One tryptophan stands out among the mostly small residues of this site, a patch of loops and a short stretch of strand on a hydrophobin from Puccinia striiformis. The binder is a nanobody, and both chains are numbered sequentially. Every structure and outcome here is computed, and none has been checked by experiment.

Target: MQSYNMFAISIVLLIQGKGAYSQSFGCSGNVKDHPFSGCVKHIYRQSKVDIMIAPWDNVVGAYDCSNTQHKKPTCCSNKSDMPATMDNIVWKRNCKEINGADIK

Starting nanobody: QVQLVESGGGLVQPGGSLRLSCAASGFAISNFVMSWVRQAPGEGFEWVSSIFQFGGTNDGDSAKGRFTTSRDDAKNTLYLQMSNLQPEDTGVYYCATKHRDEDGEPVISWGQGTQVTVSS

The two are predicted to dock like this:
């Protein structure tokens, strides 16, 4: 008989399956030379993205894109990178993933 | 299950120092933004500082120049080093993290808090 607690199993699977660790983020002091925090929406058929300034959560002191239509977080090098619409190539050049990796 | 347990609070004289700890279990703190939040008597919550997934920090106005947030990923523990404490720093200090529940809704998990009292 397995000794797993059904409640504990559900919580672990939910956390792992829901991507909780990517929900909140920060850029300044965290991603080198890319201090501006944004939320990205792809404009699929135009090879463009729209970038908005990421909302700030005053309670935990972090940015969060989850309550926007722009679901993908990004860290950008210039203040003028947001709010803006730009080609995917420009976005990948000016911005990084929130872990500091190049955007693929 | 997510658990956060704060410790290290106490009574200190003005100008003194304390180091708070937050032991986390049920998740790896390096995968989340971790935050310190405080509540003074009769007041609302005030954000103190955050440490981001890759070690960058951001400090609220009350913490700048006096408090340092750090973490030890091997011990899964968050720290707040406080210096030059003043009576207005009195309150309950919590560590917190924002994540998603089983329905995918944003929630904040809190510890029980640790009391800091700055008084002569």
């Amino acid at each position: 008989m397995q000794s797993y607690n059904m409640f504990a199993i559900s919580i672990v699977l939910l956390i792992q399956g829901k991507g909780a660790y990517s929900q909140s983020f920060g850029c300044s002091g965290n991603v080198k030379d890319h201090p501006f925090s944004g939320c990205v929406k792809h404009i699929y058929r135009q090879s463009k993205v729209d970038i908005m300034i990421a909302p700030w959560d005053n309670v935990v002191g972090a940015y969060d894109c989850s309550n926007t239509q722009h679901k993908k977080p990004t860290c950008c090098s210039n203040k003028s990178d947001m709010p803006a619409t730009m080609d995917n190539i420009v976005w990948k050049r000016n911005c990084k993933e929130i872990n500091g990796a190049d955007i693929k | 299950q997510v658990q956060l347990v704060e410790s290290g609070g106490g009574l200190v004289q003005p100008g003194g120092s304390l180091r708070l700890s937050c032991a986390a279990s049920g998740f790896a703190i390096s995968n989340f933004v971790m935050s310190w939040v405080r509540q003074a008597p009769g007041e609302g919550f005030e954000w103190v500082s955050s440490i981001f997934q890759f070690g960058g920090t951001n400090d609220g106005d009350s913490a700048k120049g006096r408090f340092t947030t750090s973490r030890d990923d091997a011990k899964n523990t968050l720290y707040l080093q406080m210096s030059n404490l003043q009576p207005e720093d009195t309150g309950v200090y919590y560590c917190a993290t924002k994540h998603r529940d089983e329905d995918g809704e944003p929630v904040i998990s809190w510890g029980q808090g640790t009391q800091v009292t700055v008084s002569s």

At the start, binder W47 rests on that tryptophan, target W56. CDR1 and CDR2 face target S24 to N30 and V60 to A62, while binder K98 forms salt bridges with target D57 and D64. Each mutant is built on the best design so far, the template, and compared with it.

## Mutant 1: P106M

Where does P106M, in CDR3, stand relative to the template?

Prediction: Level with it.

Proline grazes target Q23 and S66, while methionine rests against S66 in a shifted pose. That extra contact appears to add little, and the template stays.

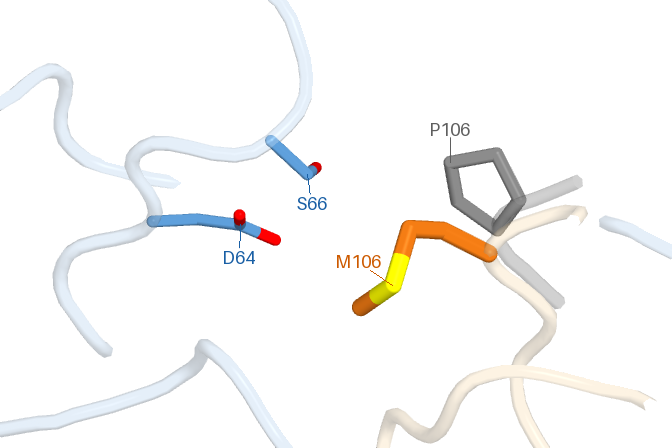
P106M near target D64 and S66, with the old binder overlaid on the new pose (old side chain gray, new orange, target blue). Throughout, dashed lines are the polar contacts of just the one model drawn; the text goes by what most predictions agree on, which may be fewer bonds.

## Mutant 2: V33H and F54L

Is pairing V33H in CDR1 with F54L in CDR2 bad news for binding?

Prediction: No, good news: binding rises.

Valine only packs against target S24, F25 and A62. Histidine gives up F25 but adds hydrogen bonds to target S24 and the V60 backbone. Leucine keeps the backbone bond to target N30 and the N99 contact, and also packs on N30 and V31. The pose shifts, and binder K98 leaves target V60. Either replacement could be responsible, and both enter the template.

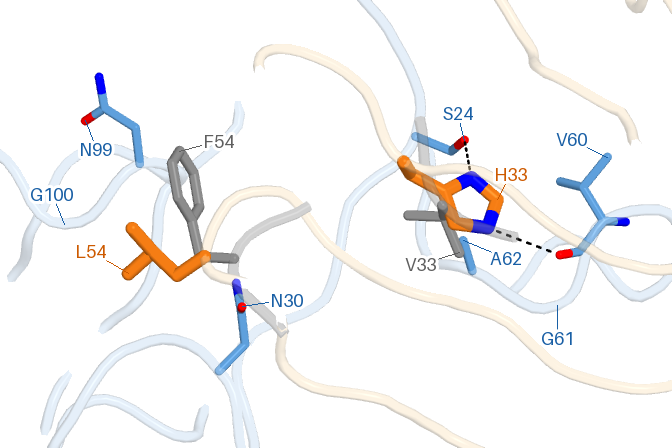
V33H and F54L with target S24, N30, V60, A62 and N99.

## Mutant 3: L54Y and R100L

Does L54Y, with R100L in CDR3, make a stronger or weaker binder?

Prediction: Much weaker.

Tyrosine lies against target I98 and N99, losing N30 and V31 as the pose moves. Leucine 100 packs on target Y21, which arginine only brushes. The lost N30 bond is a plausible cause, though the two replacements cannot be separated.

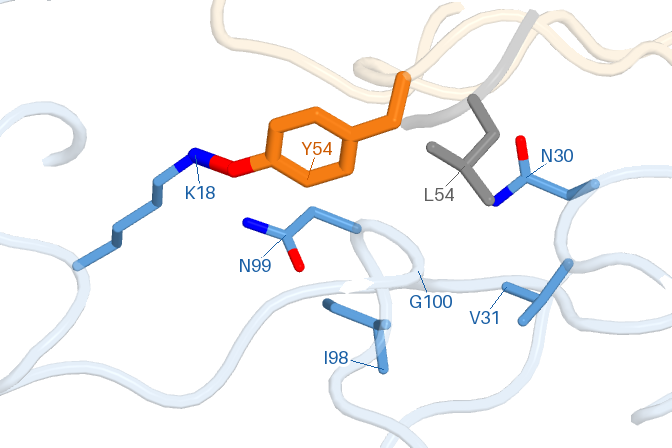
L54Y with target N30, V31, I98 and N99.

## Mutant 4: S50N

How does S50N, in CDR2, affect recognition of the target?

Prediction: Recognition suffers.

Serine bonds to the backbone of target V60 and G61, whereas asparagine keeps only G61. Binder H33 also loses its V60 bond, and binder F52 leaves target A62. The longer side chain probably nudges its neighbours out of place.

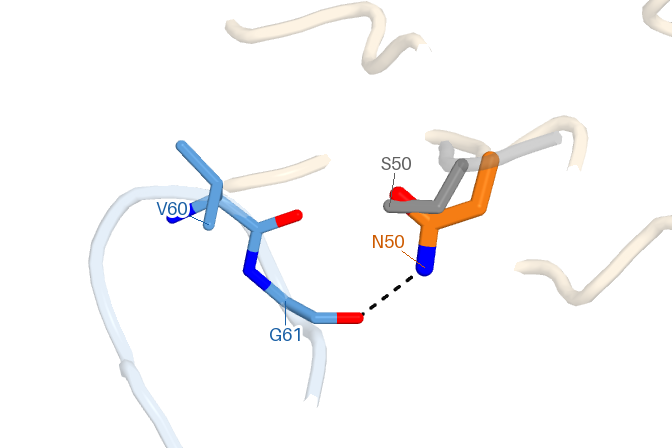
S50N with target V60 and G61.

## Mutant 5: S35I

Where does S35I, in CDR1, leave the binder?

Prediction: Far behind the template.

The template's serine lightly touches target V60. Isoleucine might seem a natural partner for valine, but the model finds no reliable pose. A branched side chain may simply lack room here.

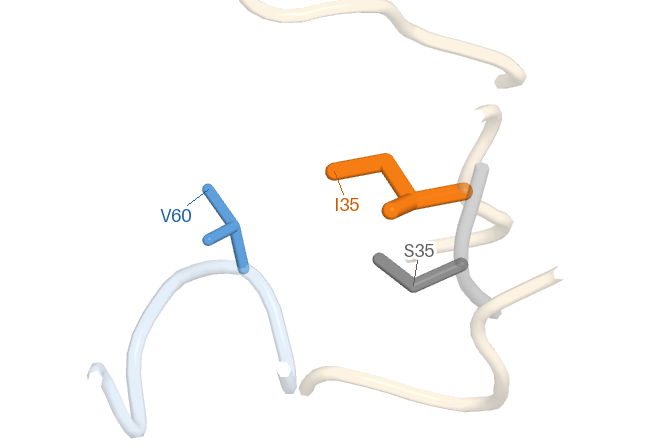
S35I with target V60.

## Mutant 6: F52Y

Does F52Y, in CDR2, hurt binding?

Prediction: No, binding improves.

The ring keeps its contacts with target F25, G26, N30 and A62, and the added hydroxyl bonds to the target G61 backbone. Binder Q53 also settles against target F25. A new bond with no loss of packing likely explains the gain, and Y52 joins the template.

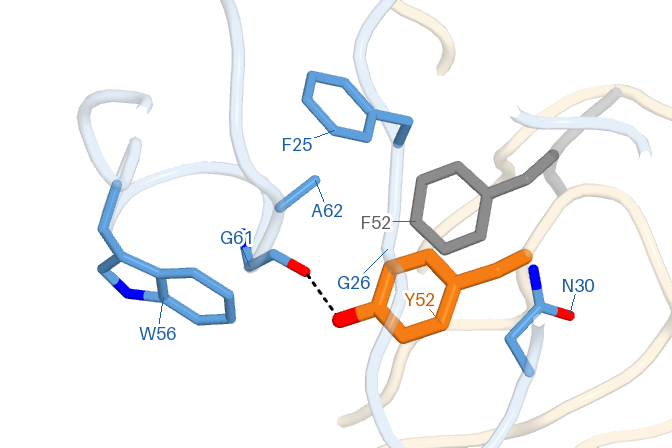
F52Y with target F25, G26, N30, G61 and A62.

## Mutant 7: G56D

Is G56D, in CDR2, stronger or weaker than the template?

Prediction: Weaker by a wide margin.

Glycine bonds to target N30 through its backbone. Aspartate touches target G29 and N30 and bonds to the N30 backbone, but the pose shifts and binder G55 loses its own N30 bond. This turn may depend on glycine's backbone freedom.

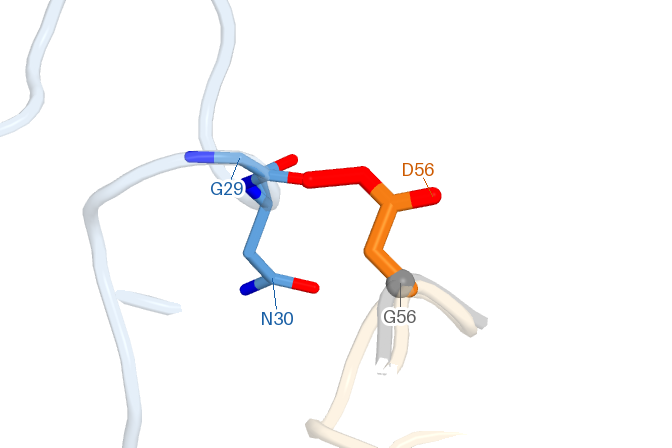
G56D with target G29 and N30, the old binder overlaid on the new pose.

## Mutant 8: H33Y

What does H33Y do to recognition?

Prediction: Recognition suffers badly.

Tyrosine gives up histidine's bonds to target S24 and V60 and bonds to the G61 backbone instead. Binder Y52 loses its own G61 bond and its contact with target A62. The two tyrosines seem to compete for one spot.

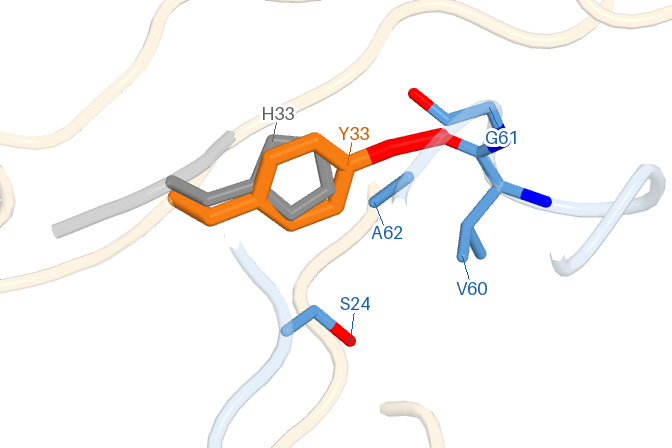
H33Y with target S24, V60, G61 and A62, the old binder overlaid on the new pose.

## Mutant 9: G56K and P106D

Where does G56K with P106D stand against the template?

Prediction: A long way behind.

Lysine keeps the backbone bond to target N30 and packs on G29 and N30. Aspartate adds target Q23 to proline's S66 contact, and the pose shifts. These contacts do not explain the loss, and neither replacement is tested alone.

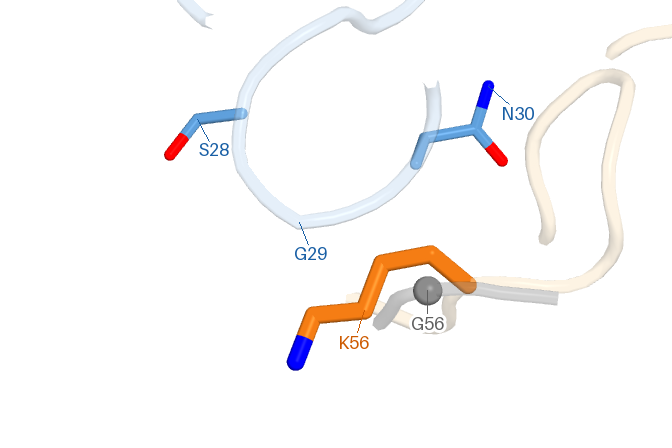
G56K with target S28, G29 and N30.

## Mutant 10: F32N

Is F32N, in CDR1, bad news for binding?

Prediction: No, binding strengthens.

Phenylalanine has no stable contact with the target. Asparagine bonds to the backbone of target Y21 and S22 and to the S22 side chain. In the shifted pose, the backbones of binder H33 and K98 gain bonds to target S22 and Q23, respectively. A compact amide seems to suit this loop's free polar groups, and N32 enters the template.

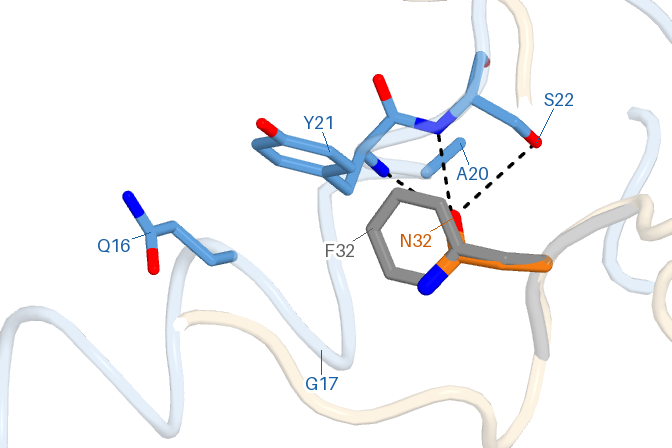
F32N with target A20, Y21 and S22, the old binder overlaid on the new pose.

## Mutant 11: G56S

Does G56S bind more strongly or more weakly?

Prediction: More weakly.

Serine touches target N30 and bonds to it through the side chain, replacing glycine's backbone bond. Even this small addition costs something, again suggesting that the turn prefers glycine.

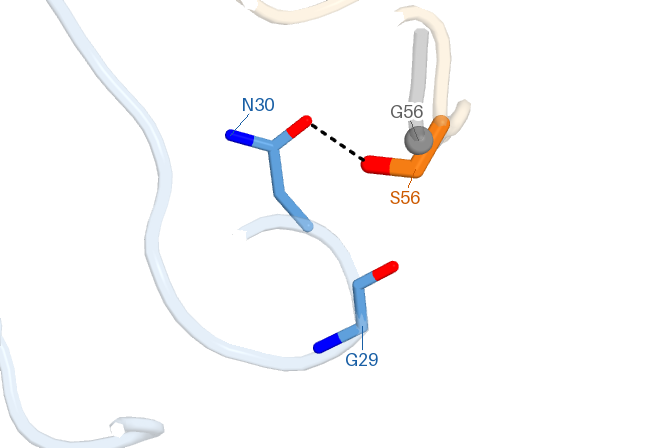
G56S with target G29 and N30.

## Mutant 12: G26N

How does G26N, in the binder's CDR1, change recognition?

Prediction: It looks essentially the same.

Glycine makes no lasting contact, and asparagine only skims target G17. Binder W47 loses a bond to the target V60 backbone without evident cost. The template is unchanged.

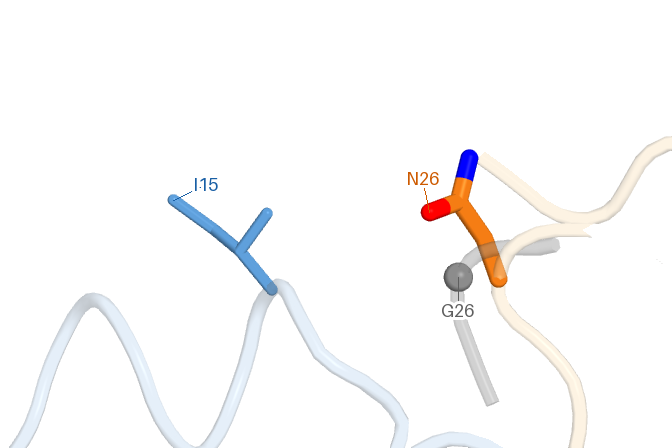
G26N with target I15.

## Mutant 13: L54F and I108L

Where does L54F, with I108L in CDR3, place the binder?

Prediction: Far behind the template.

Like tyrosine earlier, phenylalanine trades target N30 and V31 for I98 while keeping N99. Leucine 108 loosens isoleucine's contact with target V60. The pose shifts, and binder N32 and H33 each lose a bond to target S22. Either replacement could contribute.

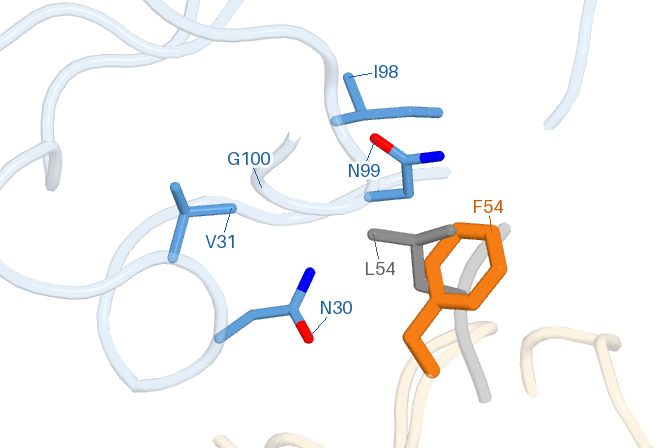
L54F with target N30, V31, I98 and N99.

## Mutant 14: Q53T and R100L

Is Q53T in CDR2, together with R100L, bad for binding?

Prediction: Yes, binding suffers.

Glutamine bonds to target S22 and the S24 backbone and packs on F25 and I98. The shorter threonine merely brushes N30, I98 and N99. Leucine 100 removes a positive charge near target K71 but loses arginine's bond to target Q23. The lost bonds probably outweigh that relief, though the blame cannot be divided.

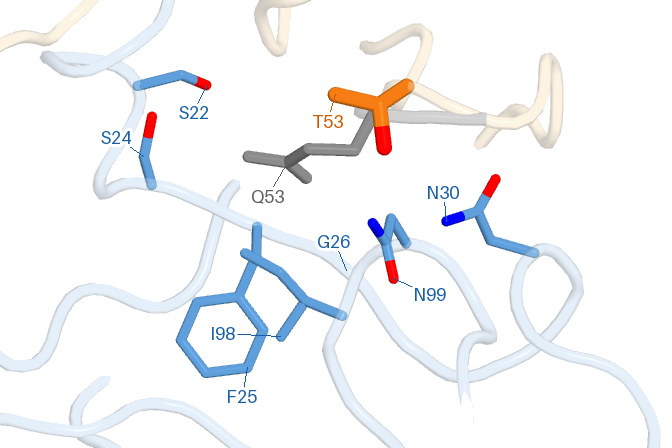
Q53T with target S22, S24, F25, N30, I98 and N99.

## Mutant 15: A28V

Is A28V, in CDR1, stronger or weaker?

Prediction: Neither, about on par.

Alanine has no steady partner, and valine just reaches target Q16. The position appears peripheral, and the template stays.

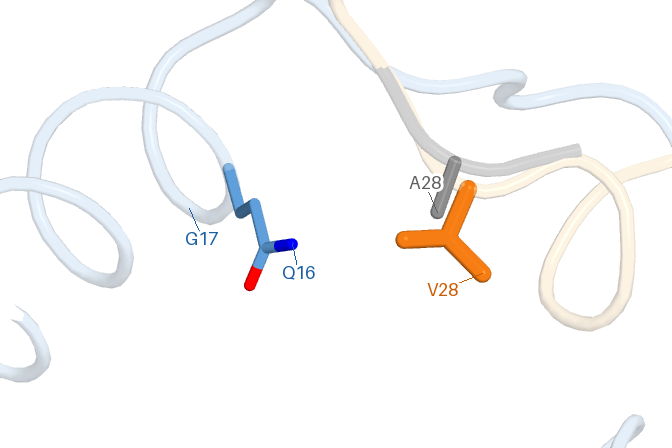
A28V with target Q16 and G17.

## Mutant 16: S50D

What is the effect of S50D on recognition?

Prediction: Recognition falls sharply.

Serine's bonds to the target V60 and G61 backbone give way to an uncertain pose. As with asparagine, the side chain may be too large, and burying a charge would likely add to the cost.

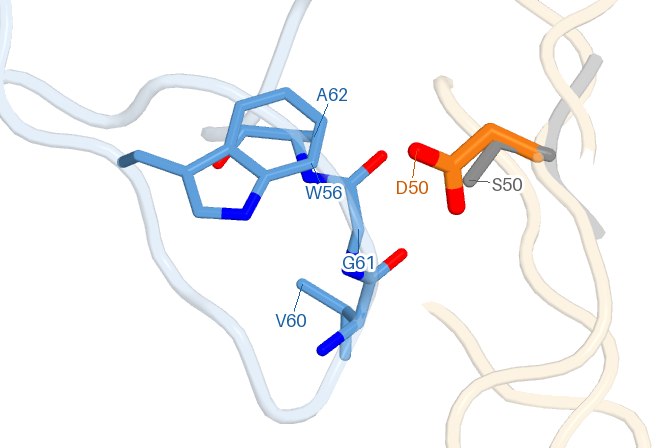
S50D laid onto the template's pose, with target W56, V60, G61 and A62.

## Mutant 17: G56K and T97E

Where does G56K, with T97E in CDR3, stand?

Prediction: Behind the template.

Lysine again packs on target G29 and N30. Where threonine grazes target S22, glutamate packs on Y21 and S22 and bonds to the S22 backbone. However, binder H33 loses its bond to target S22, and binder W47 its bond to target V60. The result fits a preference for glycine at 56 without isolating it.

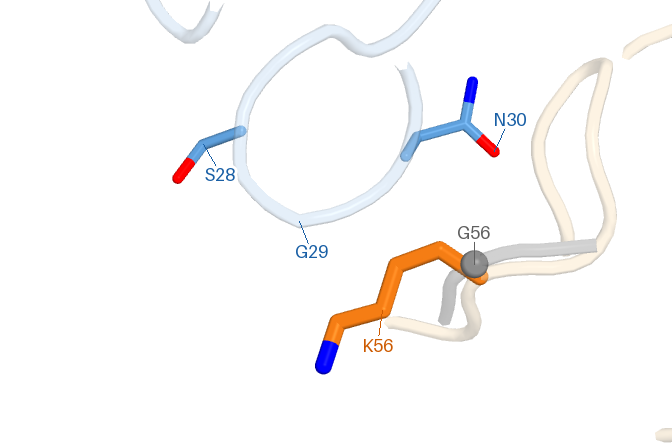
G56K with target S28, G29 and N30.

## Mutant 18: L54E

Is L54E bad news for binding?

Prediction: Yes, binding drops steeply.

Glutamate keeps only target N99, losing N30 and V31. As the pose shifts, binder H33 loses its bond to target S24 and binder W47 leaves target V60. This lone replacement suggests that leucine's nonpolar packing helps seat the wider interface.

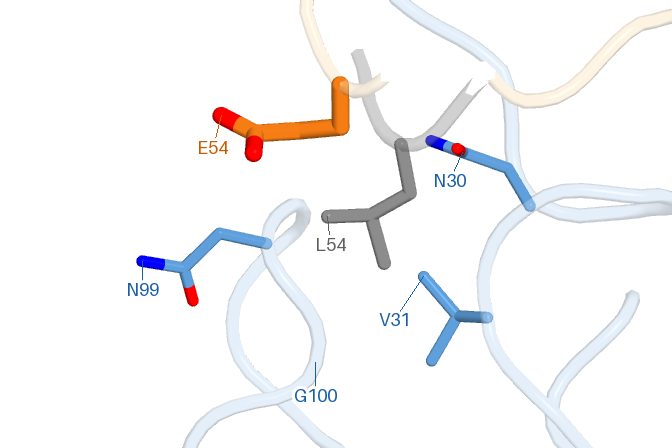
L54E with target N30, V31, N99 and G100.

## What this target wants

The best design is mutant 10, carrying F32N, V33H, F52Y and F54L. It has a confidently modelled interface and is predicted to bind far better than the start.

Final nanobody: QVQLVESGGGLVQPGGSLRLSCAASGFAISNNHMSWVRQAPGEGFEWVSSIYQLGGTNDGDSAKGRFTTSRDDAKNTLYLQMSNLQPEDTGVYYCATKHRDEDGEPVISWGQGTQVTVSS

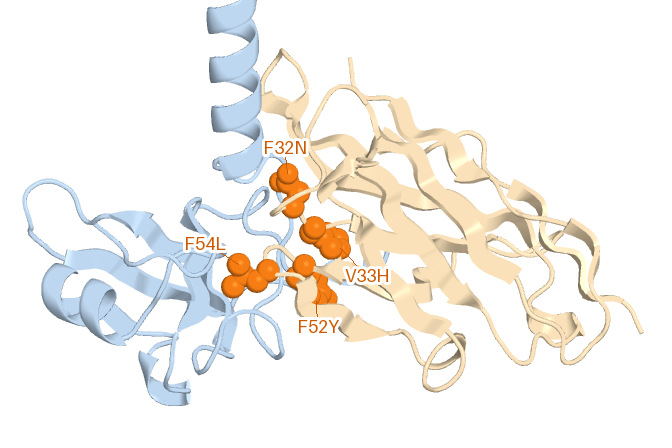
The final complex, target pale blue and binder pale orange, with side chains changed from the start as orange spheres.

The predictions favor precise hydrogen bonds, many of them to the target's backbone. Binder N32 offers a compact amide to target Y21 and S22, and binder H33 bridges target S24 and V60. Binder S50 and Y52 point hydroxyls at the target V60 and G61 stretch. In CDR2, the models prefer a long polar side chain at 53, leucine at 54 against target N30, V31 and N99, and glycine at 56, although the evidence for Q53 comes from a paired replacement.

Binder W47 on target W56, and binder K98 between target D57 and D64, persist from the start but are never tested. Binder positions 26, 28 and 106 tolerate the single replacements tried.

The predictions argue against bulk at binder 35 and 50, tyrosine at 33 beside Y52, charge at 50 or 54, and any of the side chains tried at 56. Aromatic rings at 54 also fare poorly, though only in paired mutants. An added contact is not enough when it disturbs the bonds around it.